# Antibody Fv design against a bacterial RidA family protein

Target, a bacterial RidA family protein: MPRAVTPKELGTPLGMYSHGMVAPSGEIVVVAGQVGMAPNGQVVQGDIVAQTKQALANVRAVIEAAGCTMRDVVRFQTFLTRPDDIPGFMKARSEAFPGFFPDGVFPPNTLVVVSRLVRPELLVEIEAMAVRPTRPARGGRRPATAGRRATAGQRRRERR

Starting Fv, numbered sequentially along each chain: VH: QVQLVQSGAEVKKPGASVKVSCKASGYKFRFYNMHWVRQAPGQGLEWMGYIWPLRDVTKYNEKFKGKATMTSDTSASTAYMELSSLRSDDTAVYYCARSPPFPFAPLDYWGQGTTVTVSS VL: DIVMTQSPSTLSASVGDRVTITCKASQSIYKYLAWYQQKPGKAPKLLISDASSLESGVPSRFSGSGSGTEFTLTISSLQPDDFATYFCQQTYSEPYTFGQGTKLEIK

The predicted pose of the binder on its target:
Amino acid sequence: MPRAVTPKELGTPLGMYSHGMVAPSGEIVVVAGQVGMAPNGQVVQGDIVAQTKQALANVRAVIEAAGCTMRDVVRFQTFLTRPDDIPGFMKARSEAFPGFFPDGVFPPNTLVVVSRLVRPELLVEIEAMAVRPTRPARGGRRPATAGRRATAGQRRRERR
Amino acid sequence: QVQLVQSGAEVKKPGASVKVSCKASGYKFRFYNMHWVRQAPGQGLEWMGYIWPLRDVTKYNEKFKGKATMTSDTSASTAYMELSSLRSDDTAVYYCARSPPFPFAPLDYWGQGTTVTVSS
Amino acid sequence: DIVMTQSPSTLSASVGDRVTITCKASQSIYKYLAWYQQKPGKAPKLLISDASSLESGVPSRFSGSGSGTEFTLTISSLQPDDFATYFCQQTYSEPYTFGQGTKLEIK
Repeated sequence: MPRAVTPKELGTPLGMYSHGMVAPSGEIVVVAGQVGMAPNGQVVQGDIVAQTKQALANVRAVIEAAGCTMRDVVRFQTFLTRPDDIPGFMKARSEAFPGFFPDGVFPPNTLVVVSRLVRPELLVEIEAMAVRPTRPARGGRRPATAGRRATAGQRRRERR
Repeated sequence: QVQLVQSGAEVKKPGASVKVSCKASGYKFRFYNMHWVRQAPGQGLEWMGYIWPLRDVTKYNEKFKGKATMTSDTSASTAYMELSSLRSDDTAVYYCARSPPFPFAPLDYWGQGTTVTVSS
Repeated sequence: DIVMTQSPSTLSASVGDRVTITCKASQSIYKYLAWYQQKPGKAPKLLISDASSLESGVPSRFSGSGSGTEFTLTISSLQPDDFATYFCQQTYSEPYTFGQGTKLEIK
């Protein structure tokens, strides 16, 4: 699991982030910036809270398709189009993150405000990086479960 | 639905202590800040401080340092505020109120308040 | 400590009136101001955060504006349910101080 880096001289992070993160060995998973666009291709109706929740759900979908969970994320980068949306983004994140990070260990994030995203109605874009940990080497000498690898990705992709 | 339910009214004598509880439900308790706010009879609201259970952060308004002690029990989803060495001017309604754990966040949900009366 | 000063302290109005309440900070708090409504014997209720962001479930007749040191809460058409005491709070710097309150009464 990725672990937080907490330098004493920087003080306790007072939000849902870490100052740094150390990833385990494994495969790098890079998530293209996700926006507040529903699976049907429409920008979700509503404010920054609704668009942020959809963007995070889309990041999660990519992460899970790669055989990871959100807890494997080691970094977010967030782009907003309006400074006044920073609190609404933070509210949406505070509602989603306890479910993604139940141990309370959050990845670093950079948040910036940009002039515009690819479509003018988009308020937020979130990209992520995760590391799929290297599994313990299969003991070629151990009686393995017949035909199955340790990753049962199908069962791990079911969400509630 | 987010809900904060506080302990019942207390009548105390000067010099005693009181411990007010605030039981939370409908959200992941340890991830959010819990503030305490006092309202003396016929007066406005006064911020006392907050606790953030997730990272064991406690912040006090300097006015209430040494008077108030804020704690929590994450397993019971309950915050506590203890007032020591009670005086008659500690008579007030005491509210717990939640905030999201990000800078500048408001008090989005409030408990019903606990009346503490200190009389001789 | 940042001092929050509300005006007026008491406001008398009739149903249907447009009312405004002003909150002034002793120094810039940018937009980090919340408005709360409190009815007698009840806890405060958050109406507006970040000077102008309306909380979910709050009627659209409530609006907030301002930045820096001066802020307003507006009720566009007063309803019977709106007679209450209103508080501003700066959320910028500890201690997170409140205004002294504005009591909105039936005229």

All structures and binding outcomes here are computer predictions, not measurements.

1. The swap is VH R55L, in CDR-H2. The arginine lies against target T12 and P13 and hydrogen-bonds to the backbone of P13, G15 and Y17. Versus the parent, here the starting design, R55L is predicted to bind far worse and is dropped. The variant cannot be placed reliably, but leucine's inability to make those bonds is a likely cause.

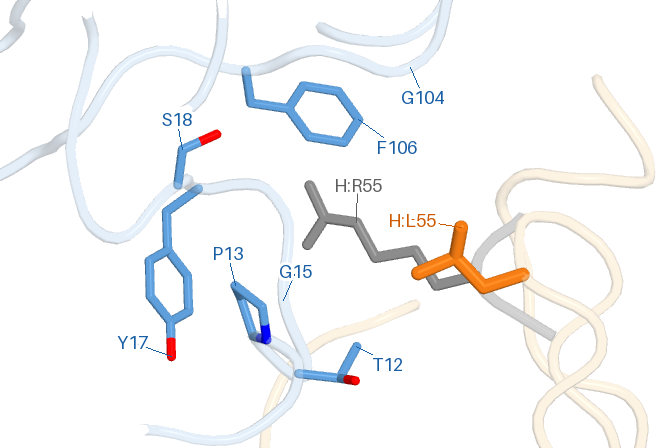
VH R55L laid onto the parent's pose near target T12, P13, G15 and Y17, with the old side chain gray, the new one orange and target residues blue. In every panel, a dashed line is a polar contact in that particular model; the text follows the consensus of the predictions, so the two can differ.

2. VH F31Y adds a hydroxyl to a CDR-H1 ring that sits among target M16, P98, P102, G104 and F106. In the model, the mutant looks like a large step backward, and the parent stays. Tyrosine hydrogen-bonds to the target F101 backbone but loses P102 and G104, suggesting that the hydroxyl spoils a close fit.

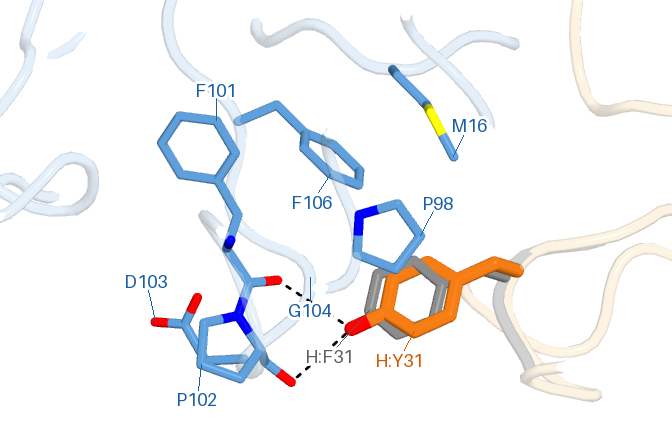
VH F31Y with target M16, P98, F101, P102, G104 and F106.

3. VL K31I/D50P replaces a CDR-L1 lysine salt-bridged to target D84 and a CDR-L2 aspartate resting on target P87. Computed binding is tighter, and this variant becomes the parent. Isoleucine now lies against target D84, and proline against P87. Removing a charge beside the nonpolar target proline may outweigh the lost salt bridge, though neither swap is tested alone.

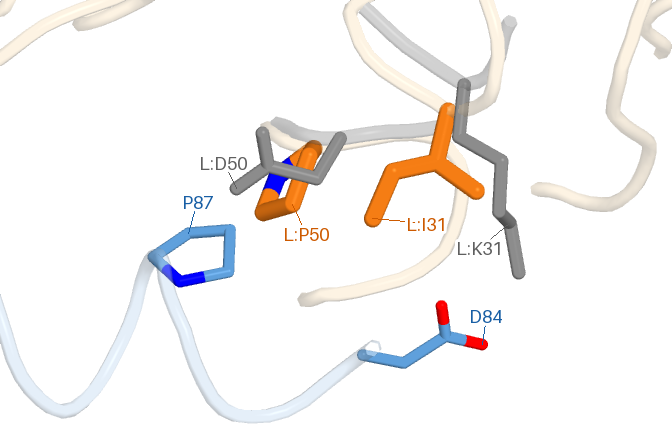
VL K31I/D50P with target D84 and P87.

4. VH R30H/W52S changes a CDR-H1 arginine bonded to the target P102 backbone and a CDR-H2 tryptophan covering target L14 and G15. The pair sharply lowers predicted affinity and is discarded. Neither new residue holds a contact. VH R55 also loses its bonds to target G15 and Y17, and VH V57 leaves target L14, so the tryptophan may help organize its neighbors.

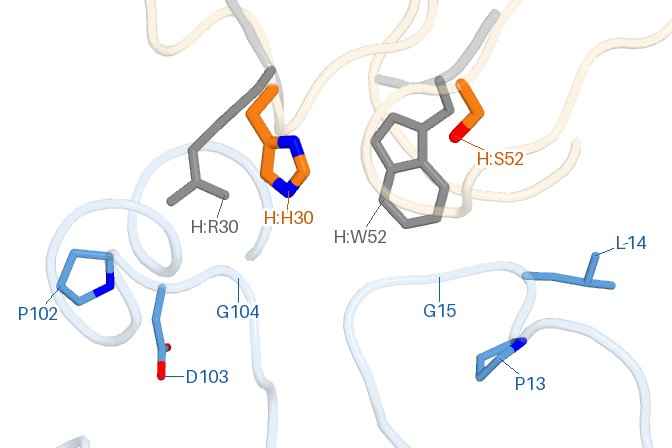
VH R30H/W52S with target L14, G15 and P102.

5. VH K28T shortens a CDR-H1 residue that leans on target P98. In this variant, modelled binding is about as strong as in the parent, which is retained. Threonine finds no lasting partner, and VH F31 loses touch with target F106. Both contacts appear dispensable here.

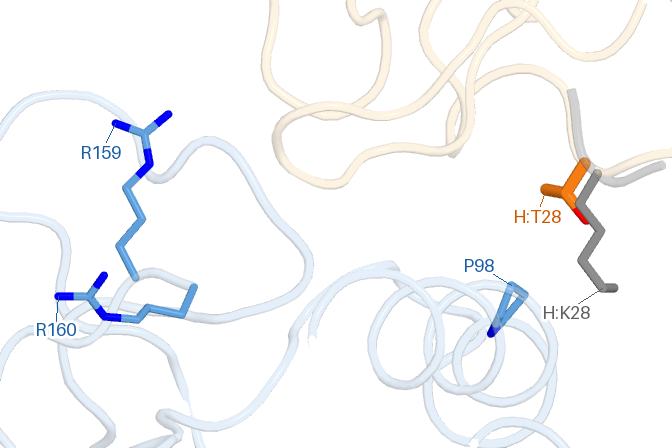
VH K28T with target P98, R159 and R160.

6. VH R30K keeps the positive charge of the residue that hydrogen-bonds to the target P102 backbone. The variant is expected to bind on par with the parent and is not adopted. Lysine only grazes target P102 and D103, which suggests that the arginine's bond contributes little.

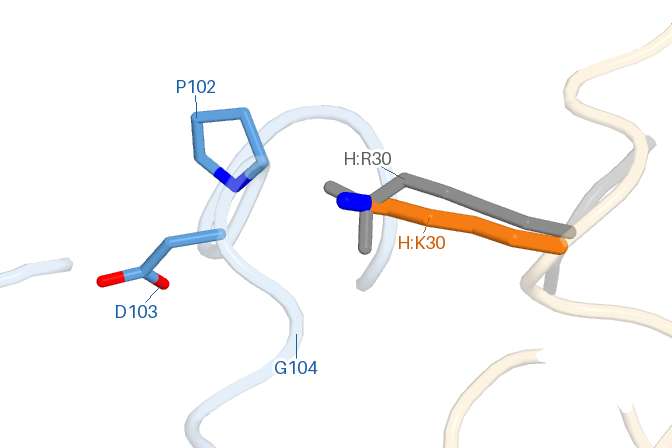
VH R30K with target P102, D103 and G104.

7. VH L54I/R55S alters adjacent CDR-H2 residues: leucine touches target G104 and F106, while arginine holds the target loop from T12 to Y17. Versus the parent, the pair is predicted to bind worse and is dropped. The pose moves, isoleucine keeps only target F106, and serine just brushes T12. Serine is probably too short to replace the arginine's bonds, although either swap could contribute.

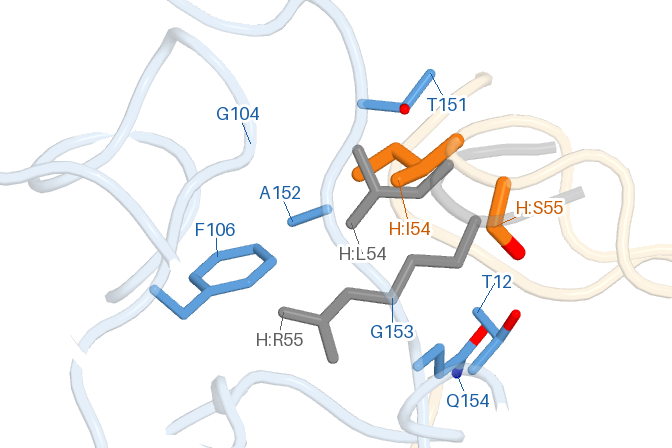
VH L54I/R55S, with the parent laid onto the new pose, near target T12, G104 and F106.

8. VH R30T/L54F replaces the arginine bonded to the target P102 backbone and the leucine on target G104 and F106. The modelled mutant looks like a major step backward, so the parent stands. Threonine makes no stable contact, phenylalanine retains only target G104, and VH F31 loses target P102. Together the swaps seem to loosen the fit along this target loop.

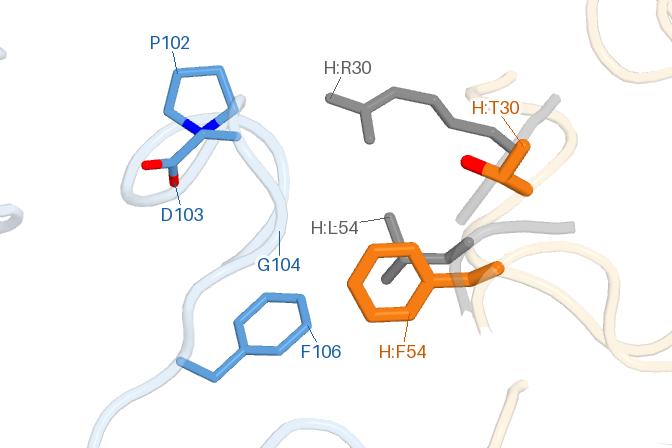
VH R30T/L54F with target P102, D103, G104 and F106.

9. VH R55V puts a small, branched side chain where arginine touches target T12 and bonds to the backbone of P13, G15 and Y17. Computed binding is weaker, and the swap is dropped. Valine reaches only target T12. As in rounds 1 and 7, the likely cost is losing a long hydrogen-bond donor; the contacts do not explain why leucine fares worse than valine.

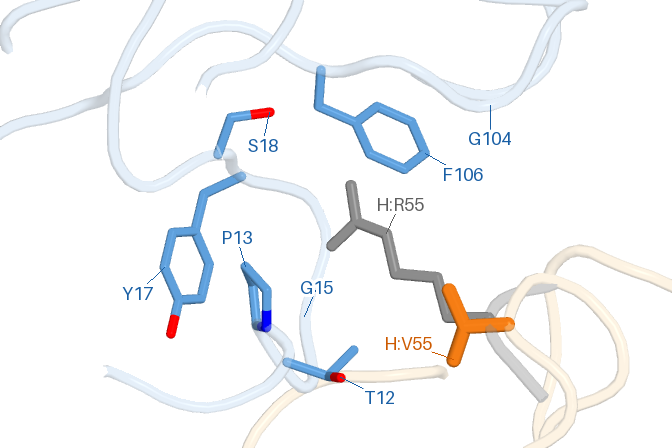
VH R55V with target T12, P13, G15 and Y17.

10. VH K59M/P101W changes a CDR-H2 lysine that skims target L14 and a CDR-H3 proline seated on target M16. The pair greatly lowers predicted affinity and is set aside. In a shifted pose, methionine meets target G153, tryptophan meets L14 and G15, and VH P103 gains target M90. VH R55 loses its bonds to target P13 and G15, and VH V57 loses target L14. The bulky tryptophan may be crowding the loop that CDR-H2 holds.

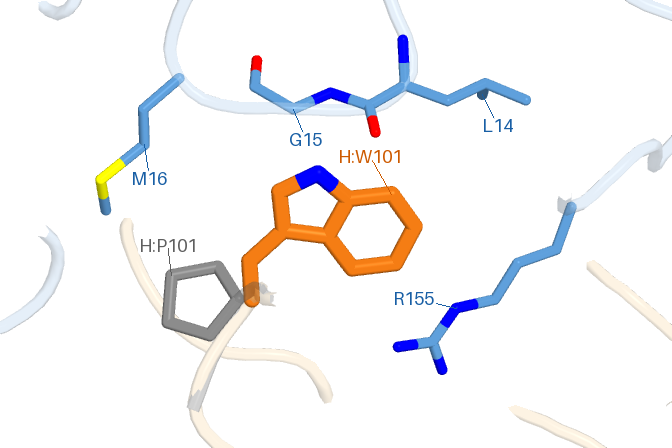
VH P101W, with the parent laid onto the new pose, near target L14, G15 and M16.

11. VH P100Y replaces a CDR-H3 proline that scarcely reaches target S94. In this variant, predicted binding is stronger than in the parent, and the swap is carried forward. Tyrosine lies along target K91, S94 and E95 and hydrogen-bonds to E95. Its ring probably fills unused space beside the helix, while its hydroxyl suits the polar surface.

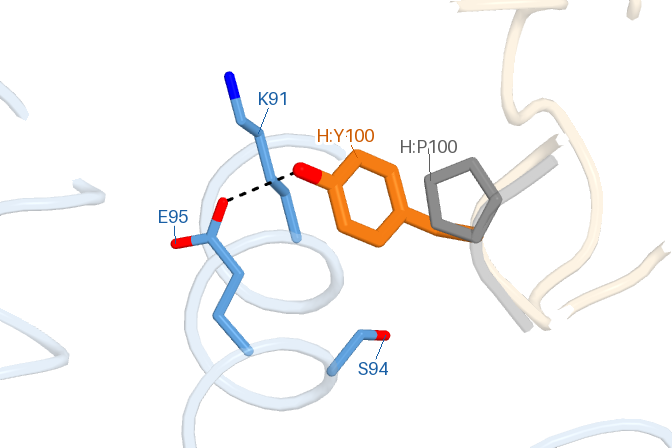
VH P100Y with target K91, S94 and E95.

12. VH P101L changes the neighboring proline, which rests on target M16. The variant is expected to bind more weakly than the parent and is dropped. Leucine still touches M16, but VH Y100 trades target E95 for M90, VH F102 trades target K91 for I86, and VL E55 forms a salt bridge with target K91. Proline's rigidity may be what keeps CDR-H3 aligned with the helix.

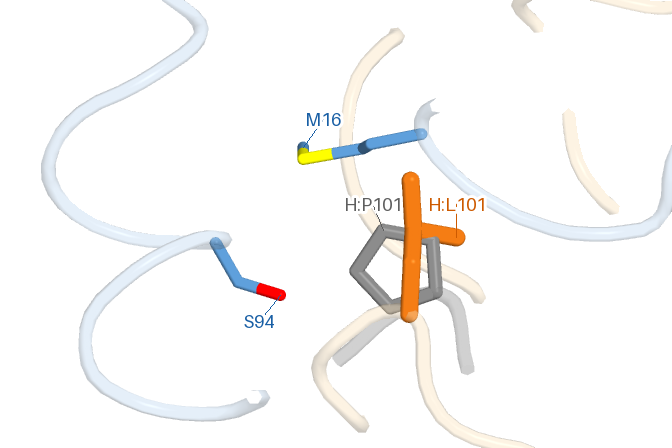
VH P101L with target M16 and S94.

13. VL Y32F removes the hydroxyl from a CDR-L1 ring lying on target P87. Versus the parent, it is predicted to bind about equally well, and tyrosine stays. Phenylalanine makes only glancing contact with P87, while VL E55 gains a salt bridge to target K91. The hydroxyl seems inessential, or the changes offset each other.

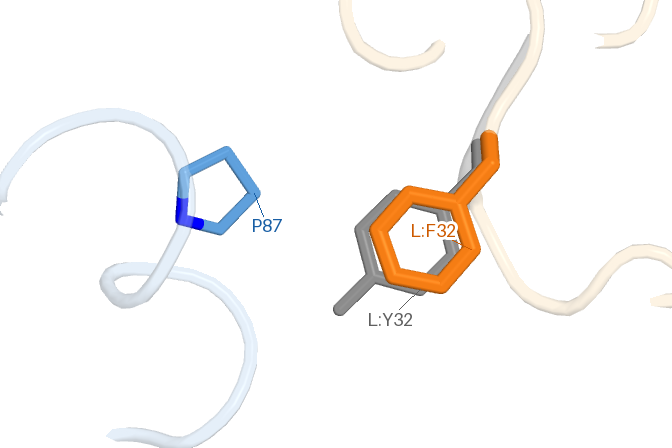
VL Y32F with target P87.

14. VH R30K returns, now on the parent carrying VH Y100, where arginine still bonds to the target P102 backbone. In the model the mutant looks like a wash, and arginine stays. Lysine hardly reaches P102, supporting the inference from round 6 that this bond is expendable.

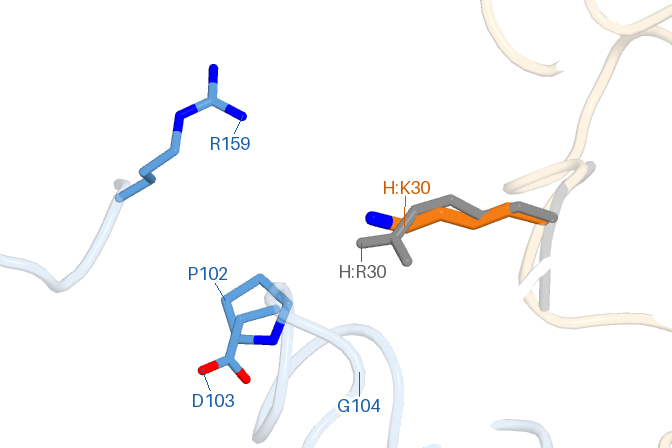
VH R30K with target P102, D103, G104 and R159.

15. VH F31R/P103A replaces the ring nestled among target M16, P98, P102, G104 and F106, and a CDR-H3 proline that grazes target L14. Computed binding is far weaker, and the pair is discarded. Arginine keeps only target P98, and alanine brushes L14 and M90. VH R30 loses its backbone bond and VH F102 loses target P87, though VH K59 gains target L14. A charge in the largely nonpolar pocket is the likelier cause, but is not tested separately.

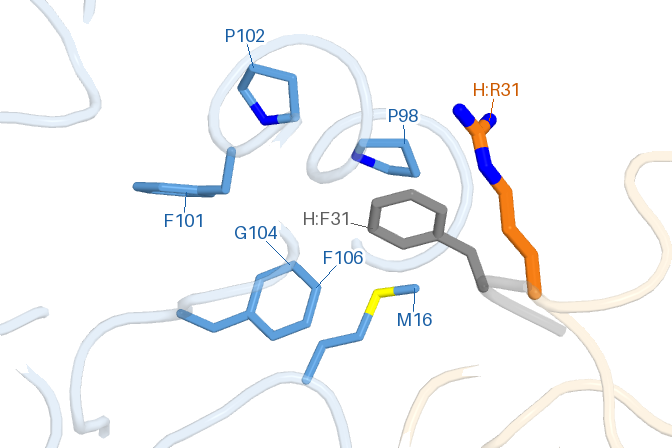
VH F31R with target M16, P98, P102, G104 and F106.

16. VH F102D puts an acid in place of a CDR-H3 ring touching target P87, M90 and K91. It leaves predicted affinity about unchanged, and the parent stays. Aspartate keeps target M90, hydrogen-bonds to the M16 backbone and forms a salt bridge with R93. VH Y100 gives up target E95 for M90 and a bond to the P87 backbone, while VL E55 pairs with target K91. New polar contacts apparently balance the losses.

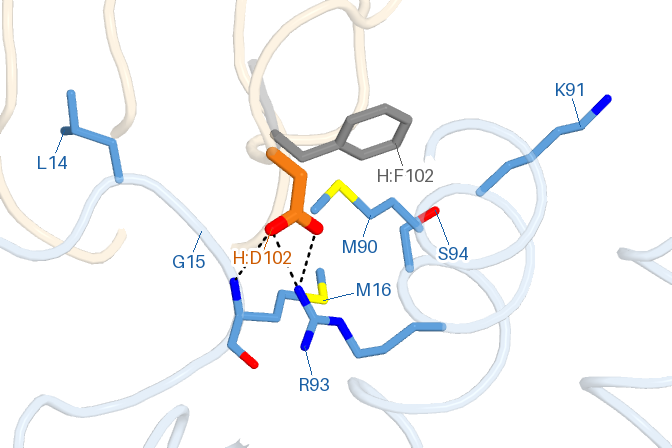
VH F102D with target M16, M90, K91 and R93.

17. VH F31L/F102K replaces two rings, the first in the pocket between target M16, P98 and F106, the second on target P87, M90 and K91. In this variant, modelled binding is weaker than in the parent, which is kept. Leucine retains only target P98, while lysine turns to target L14 and bonds with it backbone to backbone. VH Y100 trades target E95 for M90. New contacts from VH R30 to target D103 and VH Y32 to target P98 seemingly cannot make up for the lost aromatic packing.

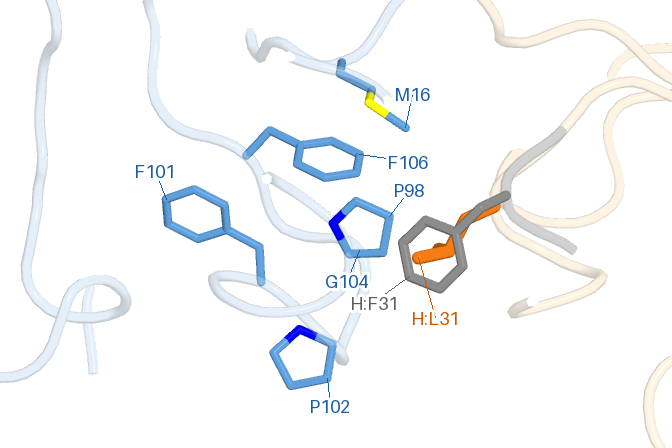
VH F31L with target M16, P98, P102, G104 and F106.

The best design combines VL K31I/D50P with VH P100Y. It is predicted to bind far better than the starting Fv, with a confidently modelled interface.

Final Fv: VH: QVQLVQSGAEVKKPGASVKVSCKASGYKFRFYNMHWVRQAPGQGLEWMGYIWPLRDVTKYNEKFKGKATMTSDTSASTAYMELSSLRSDDTAVYYCARSYPFPFAPLDYWGQGTTVTVSS VL: DIVMTQSPSTLSASVGDRVTITCKASQSIYIYLAWYQQKPGKAPKLLISPASSLESGVPSRFSGSGSGTEFTLTISSLQPDDFATYFCQQTYSEPYTFGQGTKLEIK

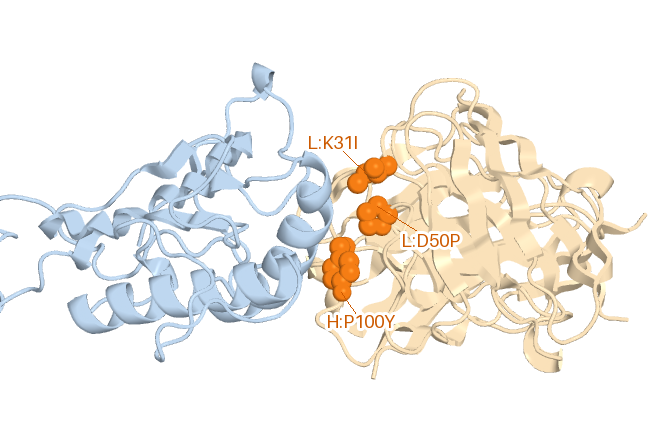
The final complex, with the target pale blue, the Fv pale orange and the side chains of VL K31I/D50P and VH P100Y as orange spheres.

The predictions favor a binder that holds two target loops and the helical surface beside them. The target loop from T12 to Y17 calls for arginine at VH 55 to donate backbone hydrogen bonds, probably supported by VH W52. The pocket around target M16, P98 and F106 prefers phenylalanine at VH 31, with VH L54 alongside, although that leucine is changed only in pairs. Along the target helix, the predictions favor tyrosine at VH 100, a rigid proline at VH 101, and the nonpolar pair VL I31 and P50 facing target D84 and P87.

There is latitude, without predicted gain, for threonine at VH 28, lysine at VH 30, aspartate at VH 102 and phenylalanine at VL 32. The predictions argue against short or nonpolar residues at VH 55, bulkier ones at VH 101, and changes at VH 31, even one as small as an added hydroxyl.